The most distinctive residue of this site is a glutamate on one of the target's strands, a negative charge with tryptophans and methionines for company. The target is a DUF4440 domain-containing protein from Demequina, and our binder is a nanobody, numbered sequentially along its chain.

Here is the target: MDELTLQALEESMWRPETRFDRAYMEAILAPGFLEIGQSGRVWSREDSVGLAPVAIDVHLPLGRLEVVELAPDVAQVRYTSTPEHGSRGAALRSSIWVRTDRWRLQFHQATPTAT

And here is the starting nanobody: QVQLVESGGRLVQTGGSLRLSCAASGDTFSIYNVGWFRQAPGKEREFVAAISWSGGSTYYADSVAGRFTISRDNAKNTVALQMNSLKPEDTAIYYCAATLENSITGKYAYWGQGTQVTVSS

Structure prediction before any mutation:
């Protein structure tokens, strides 16, 4: 149950219909959300719900995700994102989802793959 | 670090066309995701169009979809915004922005100084 739900939630962050919807992002990001981007920059929740969408180049569906229950109502999602176009830009990714009244994204970190 | 310079903004009549260009220096543009934004007086900066580093994905704000086209020419180290069927509400300072991020929520790290587009009745 939670694996399919968390996979769908993670994939929604890579779909324009949800990613570029301010109301959706306001609802899905936890109050303390923080992202460490593959550039090494840190992005706050306020940065993430702003009006500055970046073009998405990640192949969907994401394929096989590892979902690990870290605690009741806390899950880690791990996967490799693959670019839709070109041979560069793959990254290892980890997301932390926390459930209160619903699952919300608490943290995301990308690590570029070697070469 | 990449530095961005926009050009091509000018006064045009309603219904006209205009092509904006964003040139990069200090780094190779082909590894950057790029977007165009605009800000009218008294309003917040708003998204216009985005293109991925490869050119394979493009996105447009609803207000410009079908009228504007973003493209990139990596050999010339430039990104362009072709604006057709211009309306007075397209009047704004237009900004080019770039990032290395292909992140789940990421934003643009580098911004140009802007170029003025004015669309008259």
């Amino acid at each position: 149950m939670d694996e399919l739900t968390l996979q769908a939630l993670e994939e929604s962050m890579w779909r324009p219909e949800t990613r570029f919807d301010r109301a959706y992002m306001e609802a899905i990001l936890a109050p303390g959300f923080l992202e460490i981007g593959q550039s090494g920059r840190v992005w706050s929740r306020e940065d993430s719900v702003g009006l500055a969408p970046v073009a998405i180049d990640v192949h969907l569906p994401l394929g096989r995700l590892e979902v690990v229950e870290l605690a009741p109502d806390v899950a880690q999602v791990r996967y490799t994102s693959t670019p839709e176009h070109g041979s560069r830009g793959a990254a290892l990714r980890s997301s932390i989802w926390v459930r209160t009244d619903r699952w919300r994204l608490q943290f995301h970190q990308a690590t570029p793959t070697a070469t | 670090q990449v530095q961005l310079v926009e050009s091509g903004g000018r006064l045009v009549q309603t219904g006209g066309s205009l092509r904006l260009s964003c040139a990069a220096s200090g780094d190779t543009f082909s590894i950057y995701n790029v977007g165009w934004f605009r800000q009218a007086p008294g309003k917040e900066r708003e998204f216009v169009a985005a293109i991925s580093w490869s050119g394979g994905s493009t996105y447009y704000a609803d207000s410009v979809a079908g009228r504007f086209t973003i493209s990139r020419d990596n050999a010339k180290n430039t990104v362009a915004l072709q604006m057709n069927s211009l309306k007075p509400e397209d009047t704004a300072i237009y900004y080019c922005a770039a990032t290395l991020e292909n992140s789940i929520t990421g934003k643009y790290a580098y911004w140009g100084q802007g170029t003025q587009v004015t669309v008259s009745s």

That glutamate is E35. The binder's CDR3 loop lies against it, while CDR2 and some framework residues meet the target's loop from A52 to I56. Nothing here is measured in a laboratory: the structures are computed, and so is every effect. We compare each mutant with the parent sequence, meaning the best design up to that point.

We begin in CDR1 with S30R, at a serine that has no steady contact with the target. The mutant ranks far lower, and no reliable complex emerges. The contacts offer no explanation.

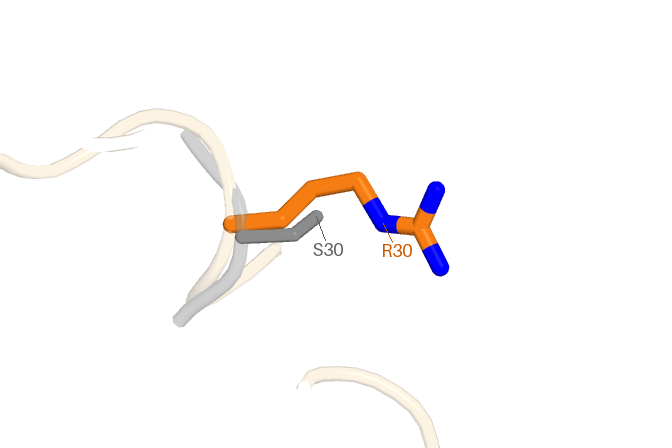
S30R on the parent's pose, with the old side chain gray and the new one orange; target residues, blue in these close-ups, are too distant to appear. Each close-up shows one of several predicted models, with close polar atoms joined by dashes; the discussion ignores those that don't recur across predictions.

In CDR3, S103Y replaces a serine that hydrogen-bonds to target E35 and, through its backbone, to R19. The result is a large predicted loss, with the binder's placement uncertain. Perhaps this version of the loop cannot accommodate the ring.

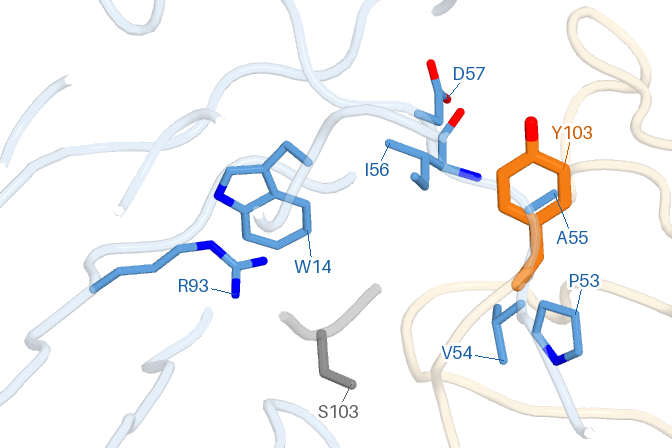
S103Y on the parent's pose, with target W14, R93 and P53 to D57.

Next comes a pair, I51N in CDR2 and L100Y in CDR3. The isoleucine grazes target A55, and the leucine grazes Q38 and S39. Together they rank far lower and give no dependable pose. Either residue might support the binder's own fold, but we cannot separate them.

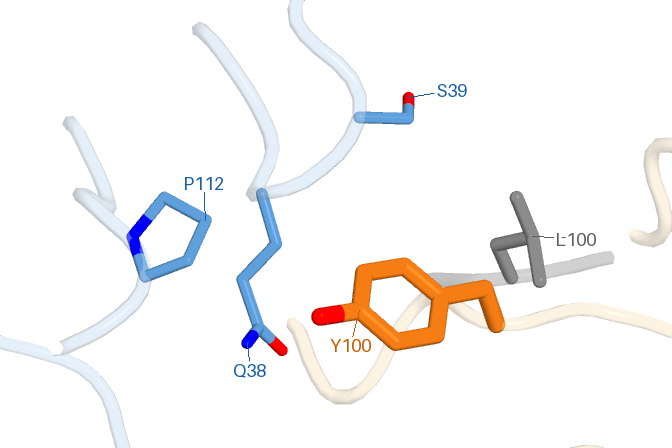
L100Y with target Q38, S39 and P112.

T105K changes a CDR3 threonine that hydrogen-bonds to target E35 and S48 and rests against M25 and F33. The predicted loss is large, and the docking becomes uncertain. Lysine complements glutamate in charge, but it is probably too long for a spot where a short hydroxyl fits.

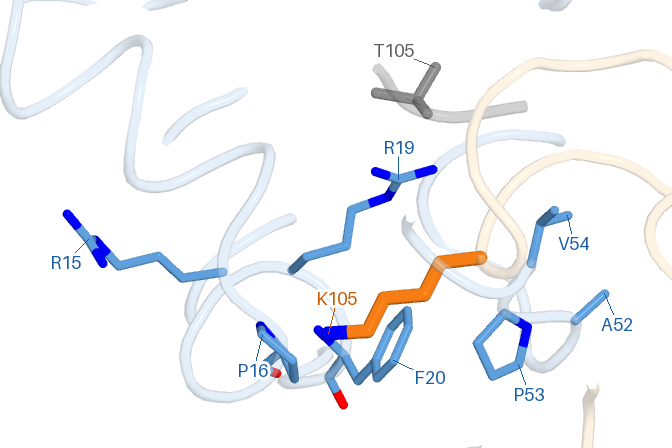
T105K on the parent's pose, with target residues including R19, F20 and V54.

Now take Y108E. This CDR3 tyrosine lies on target A52, P53 and V54 and hydrogen-bonds to the P53 backbone. The mutant falls far below the parent sequence, without a convincing complex. A carboxylate is presumably a poor substitute for a ring on this nonpolar stretch.

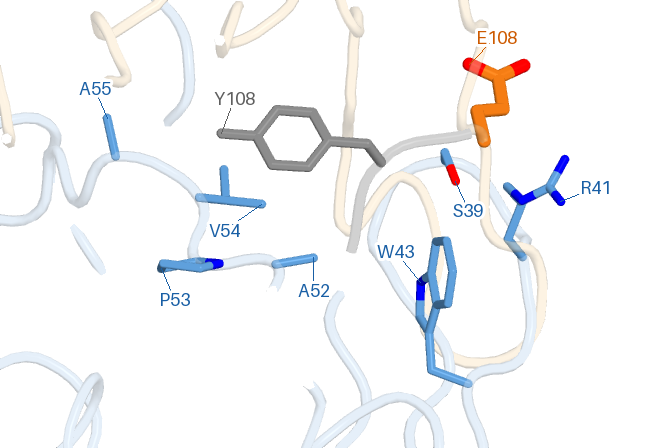
Y108E on the parent's pose, with target R41, W43 and A52 to A55.

S103T returns to the serine that bonds to target E35 and R19, adding just a methyl group. Even this brings a large predicted loss and no settled pose. The hydroxyl survives, so branching beside the backbone may be what disturbs the loop.

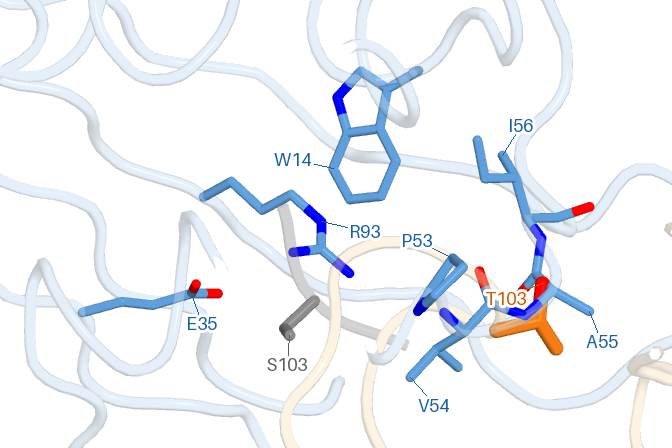
S103T on the parent's pose, with target residues including W14, E35 and R93.

Back in CDR1, I31R replaces an isoleucine that only brushes target R88. This mutant ranks higher and becomes the parent sequence. The arginine makes no steady contact itself. In CDR3, L100 gains a backbone hydrogen bond to target Q38, and I104 trades packing on E35 for target L105, while S103 loses its bond to R19. The benefit may be indirect.

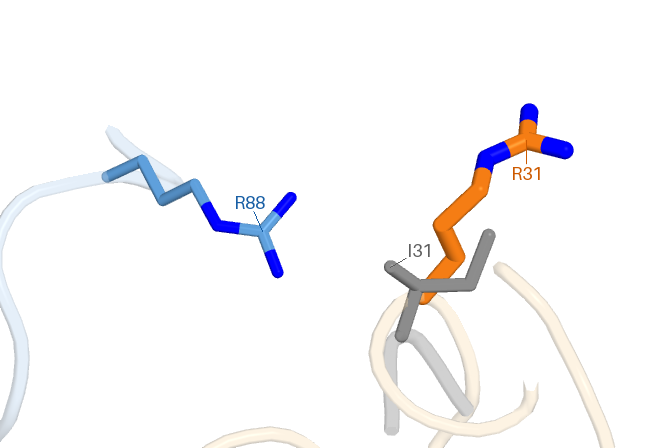
I31R beside target R88.

R31F swaps that free arginine for an aromatic ring. We get a large predicted loss and no trustworthy placement. Contacts do not explain it, though an exposed position may prefer a polar side chain.

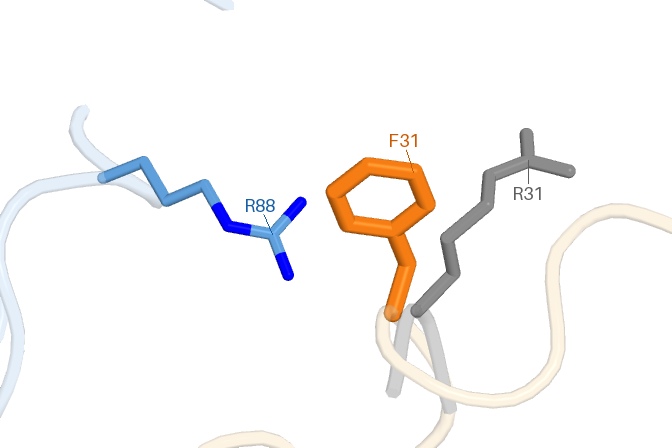
R31F on the parent's pose, beside target R88.

Consider S52Y with I104T. The CDR2 serine touches target D57, and the CDR3 isoleucine packs against target M13, W14, L105 and H108. The pair ranks far lower, leaving the complex unresolved. Tyrosine could crowd D57, or threonine could underfill a hydrophobic patch.

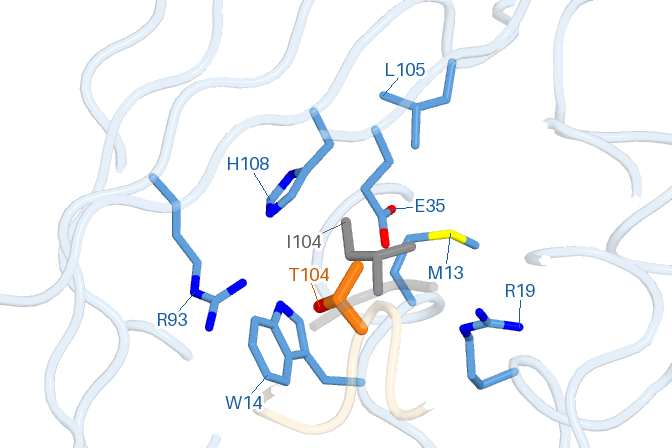
I104T with target residues including M13, W14, L105 and H108.

T105S removes a methyl from the threonine that bonds to target E35 and S48 and now also packs on W43 and D47. The ranking is essentially unchanged, and we keep threonine. Serine preserves those hydrogen bonds, although a few neighboring contacts lapse. The hydroxyl appears to matter more than the methyl.

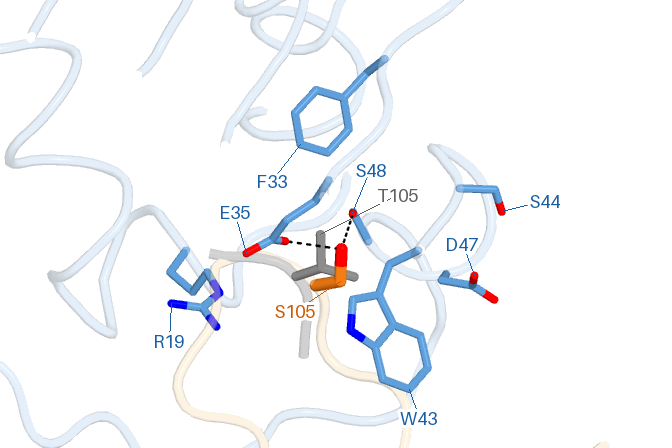
T105S with target residues including E35, W43, D47 and S48.

Now F29D, at a CDR1 position with no steady target contact, comes together with S103Y, at the serine bonded to target E35. This is a predicted gain, and both mutations carry forward. The aspartate stays clear of the target. The tyrosine hydrogen-bonds to target E10 and H108, packs against M13, W14, E35 and L105, and restores the backbone bond to R19. Binder R31 now meets target R88, despite their like charges.

A ring tipped with a hydroxyl suits such a mixed pocket. But remember that S103Y alone ranked far lower in the starting design. Its effect seems to depend on R31, D29 or both, so we cannot credit tyrosine alone.

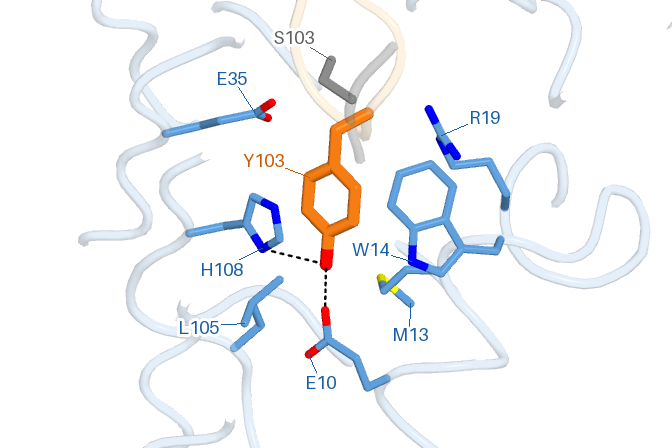
S103Y with target E10, M13, W14, R19, E35, L105 and H108.

G106P alters a CDR3 glycine in faint contact with target W43 and L51. It ranks far lower. Proline packs on target L51 and V54, but binder Y103 reaches toward G37, Q38 and S39, and L100 loses its bond to Q38. The rigid ring probably reshapes the loop.

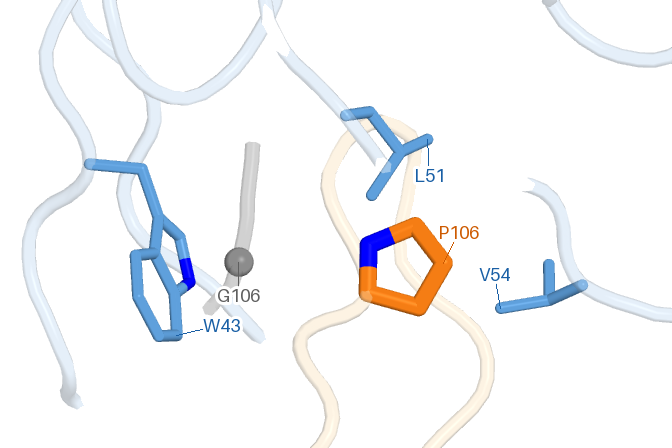
G106P with target W43, L51 and V54.

The next mutant combines R31E and E101L. The arginine rests on target R88 and G89; the CDR3 glutamate hydrogen-bonds to Q38, S39 and W43. The outcome is a predicted loss. E31 forms a salt bridge with R88, but L101 only skims Q38 and G89, and binder N33 and T99 leave target V54. Losing the glutamate's network plausibly outweighs the new charge pair, though neither mutation is tested alone.

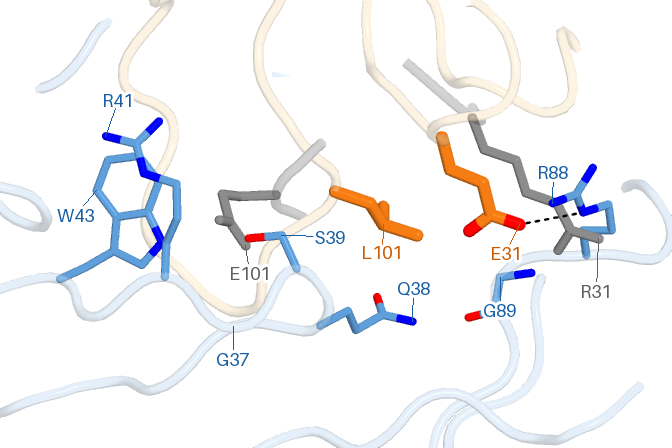
E101L and R31E with target residues including Q38, S39, W43 and R88.

With G106L, the glycine near target W43 and L51 becomes a leucine. A large predicted loss follows. Leucine reaches target R19, F20 and V54, while binder Y103 loses its bond to target H108. The added bulk may nudge the loop out of its seat.

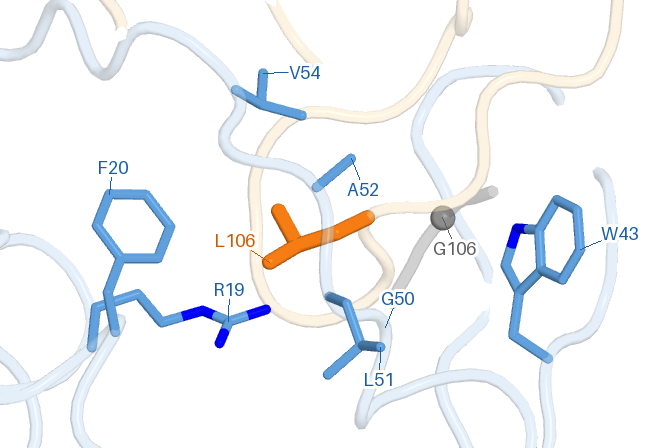
G106L with target residues including R19, F20, L51 and V54.

T105V and Y108F each take away a hydroxyl, from the threonine bonded to target E35 and the tyrosine bonded to the P53 backbone. This mutant ranks far lower, with no credible pose. Since the shapes hardly change, lost hydrogen bonds are the likely cause, but we cannot say which matters more.

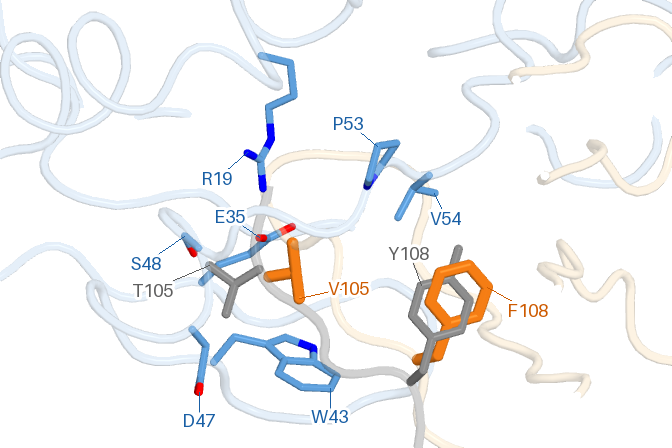
T105V and Y108F with target residues including E35, S48 and P53.

G106A puts a methyl on that same glycine beside target W43 and L51. We see a predicted gain, and alanine joins the parent sequence. It packs on target V54, which binder T99 and Y108 release, while N102 picks up target W14 and K107 picks up L51. Proline and leucine reach V54 too, so the distinction is probably that alanine does so without distorting the loop.

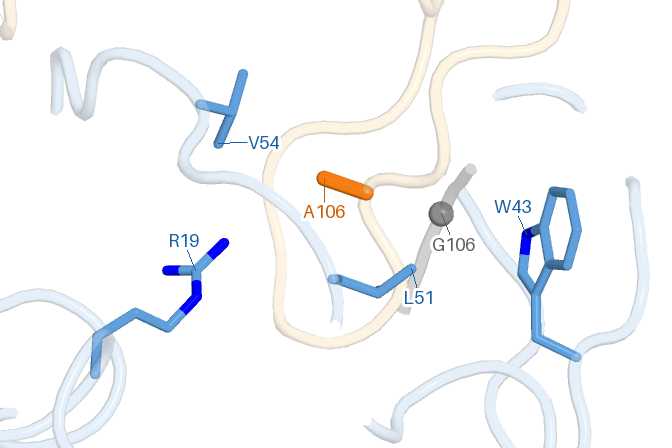
G106A with target R19, W43, L51 and V54.

A109D places an acid at a CDR3 position that currently has no steady target contact. It ranks lower. The aspartate forms a salt bridge with target R41, but binder N102 loses W14 and R19, and F47 loses A52. That bridge may pull the binder away from better contacts.

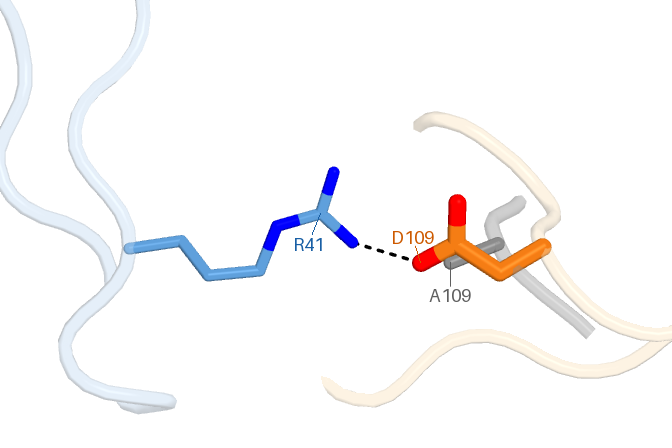
A109D beside target R41.

So the best design carries F29D, I31R, S103Y and G106A. It ranks far higher than the start, and its predicted interface is confident.

Here is its sequence: QVQLVESGGRLVQTGGSLRLSCAASGDTDSRYNVGWFRQAPGKEREFVAAISWSGGSTYYADSVAGRFTISRDNAKNTVALQMNSLKPEDTAIYYCAATLENYITAKYAYWGQGTQVTVSS

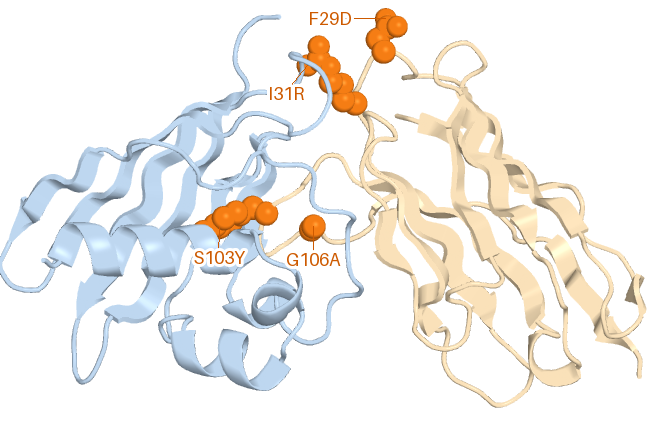
The final complex, with the target pale blue, the binder pale orange and the mutated side chains as orange spheres.

What does this target want from a binder? The predictions favor an interface carried by CDR3. They favor a small hydroxyl side chain at binder position 105 for target E35, and glutamate at 101 for Q38, S39 and W43. Tyrosine at 103 fills the pocket around target W14 and H108, though we see this only alongside D29 and R31. Isoleucine at 104 ends up against target M13, M25, L29 and F33. Alanine at 106 and tyrosine at 108 cover the target's A52 to V54 stretch, with support from CDR2 and the framework.

The predictions disfavor bulk or proline at 106, lysine at 105, glutamate at 108, and removing the hydroxyls at 105 and 108 together. In CDR1 they disfavor arginine at 30 and phenylalanine at 31, even with little contact at stake. And they give no reason to chase salt bridges to target R41 or R88 at the expense of contacts the binder already has.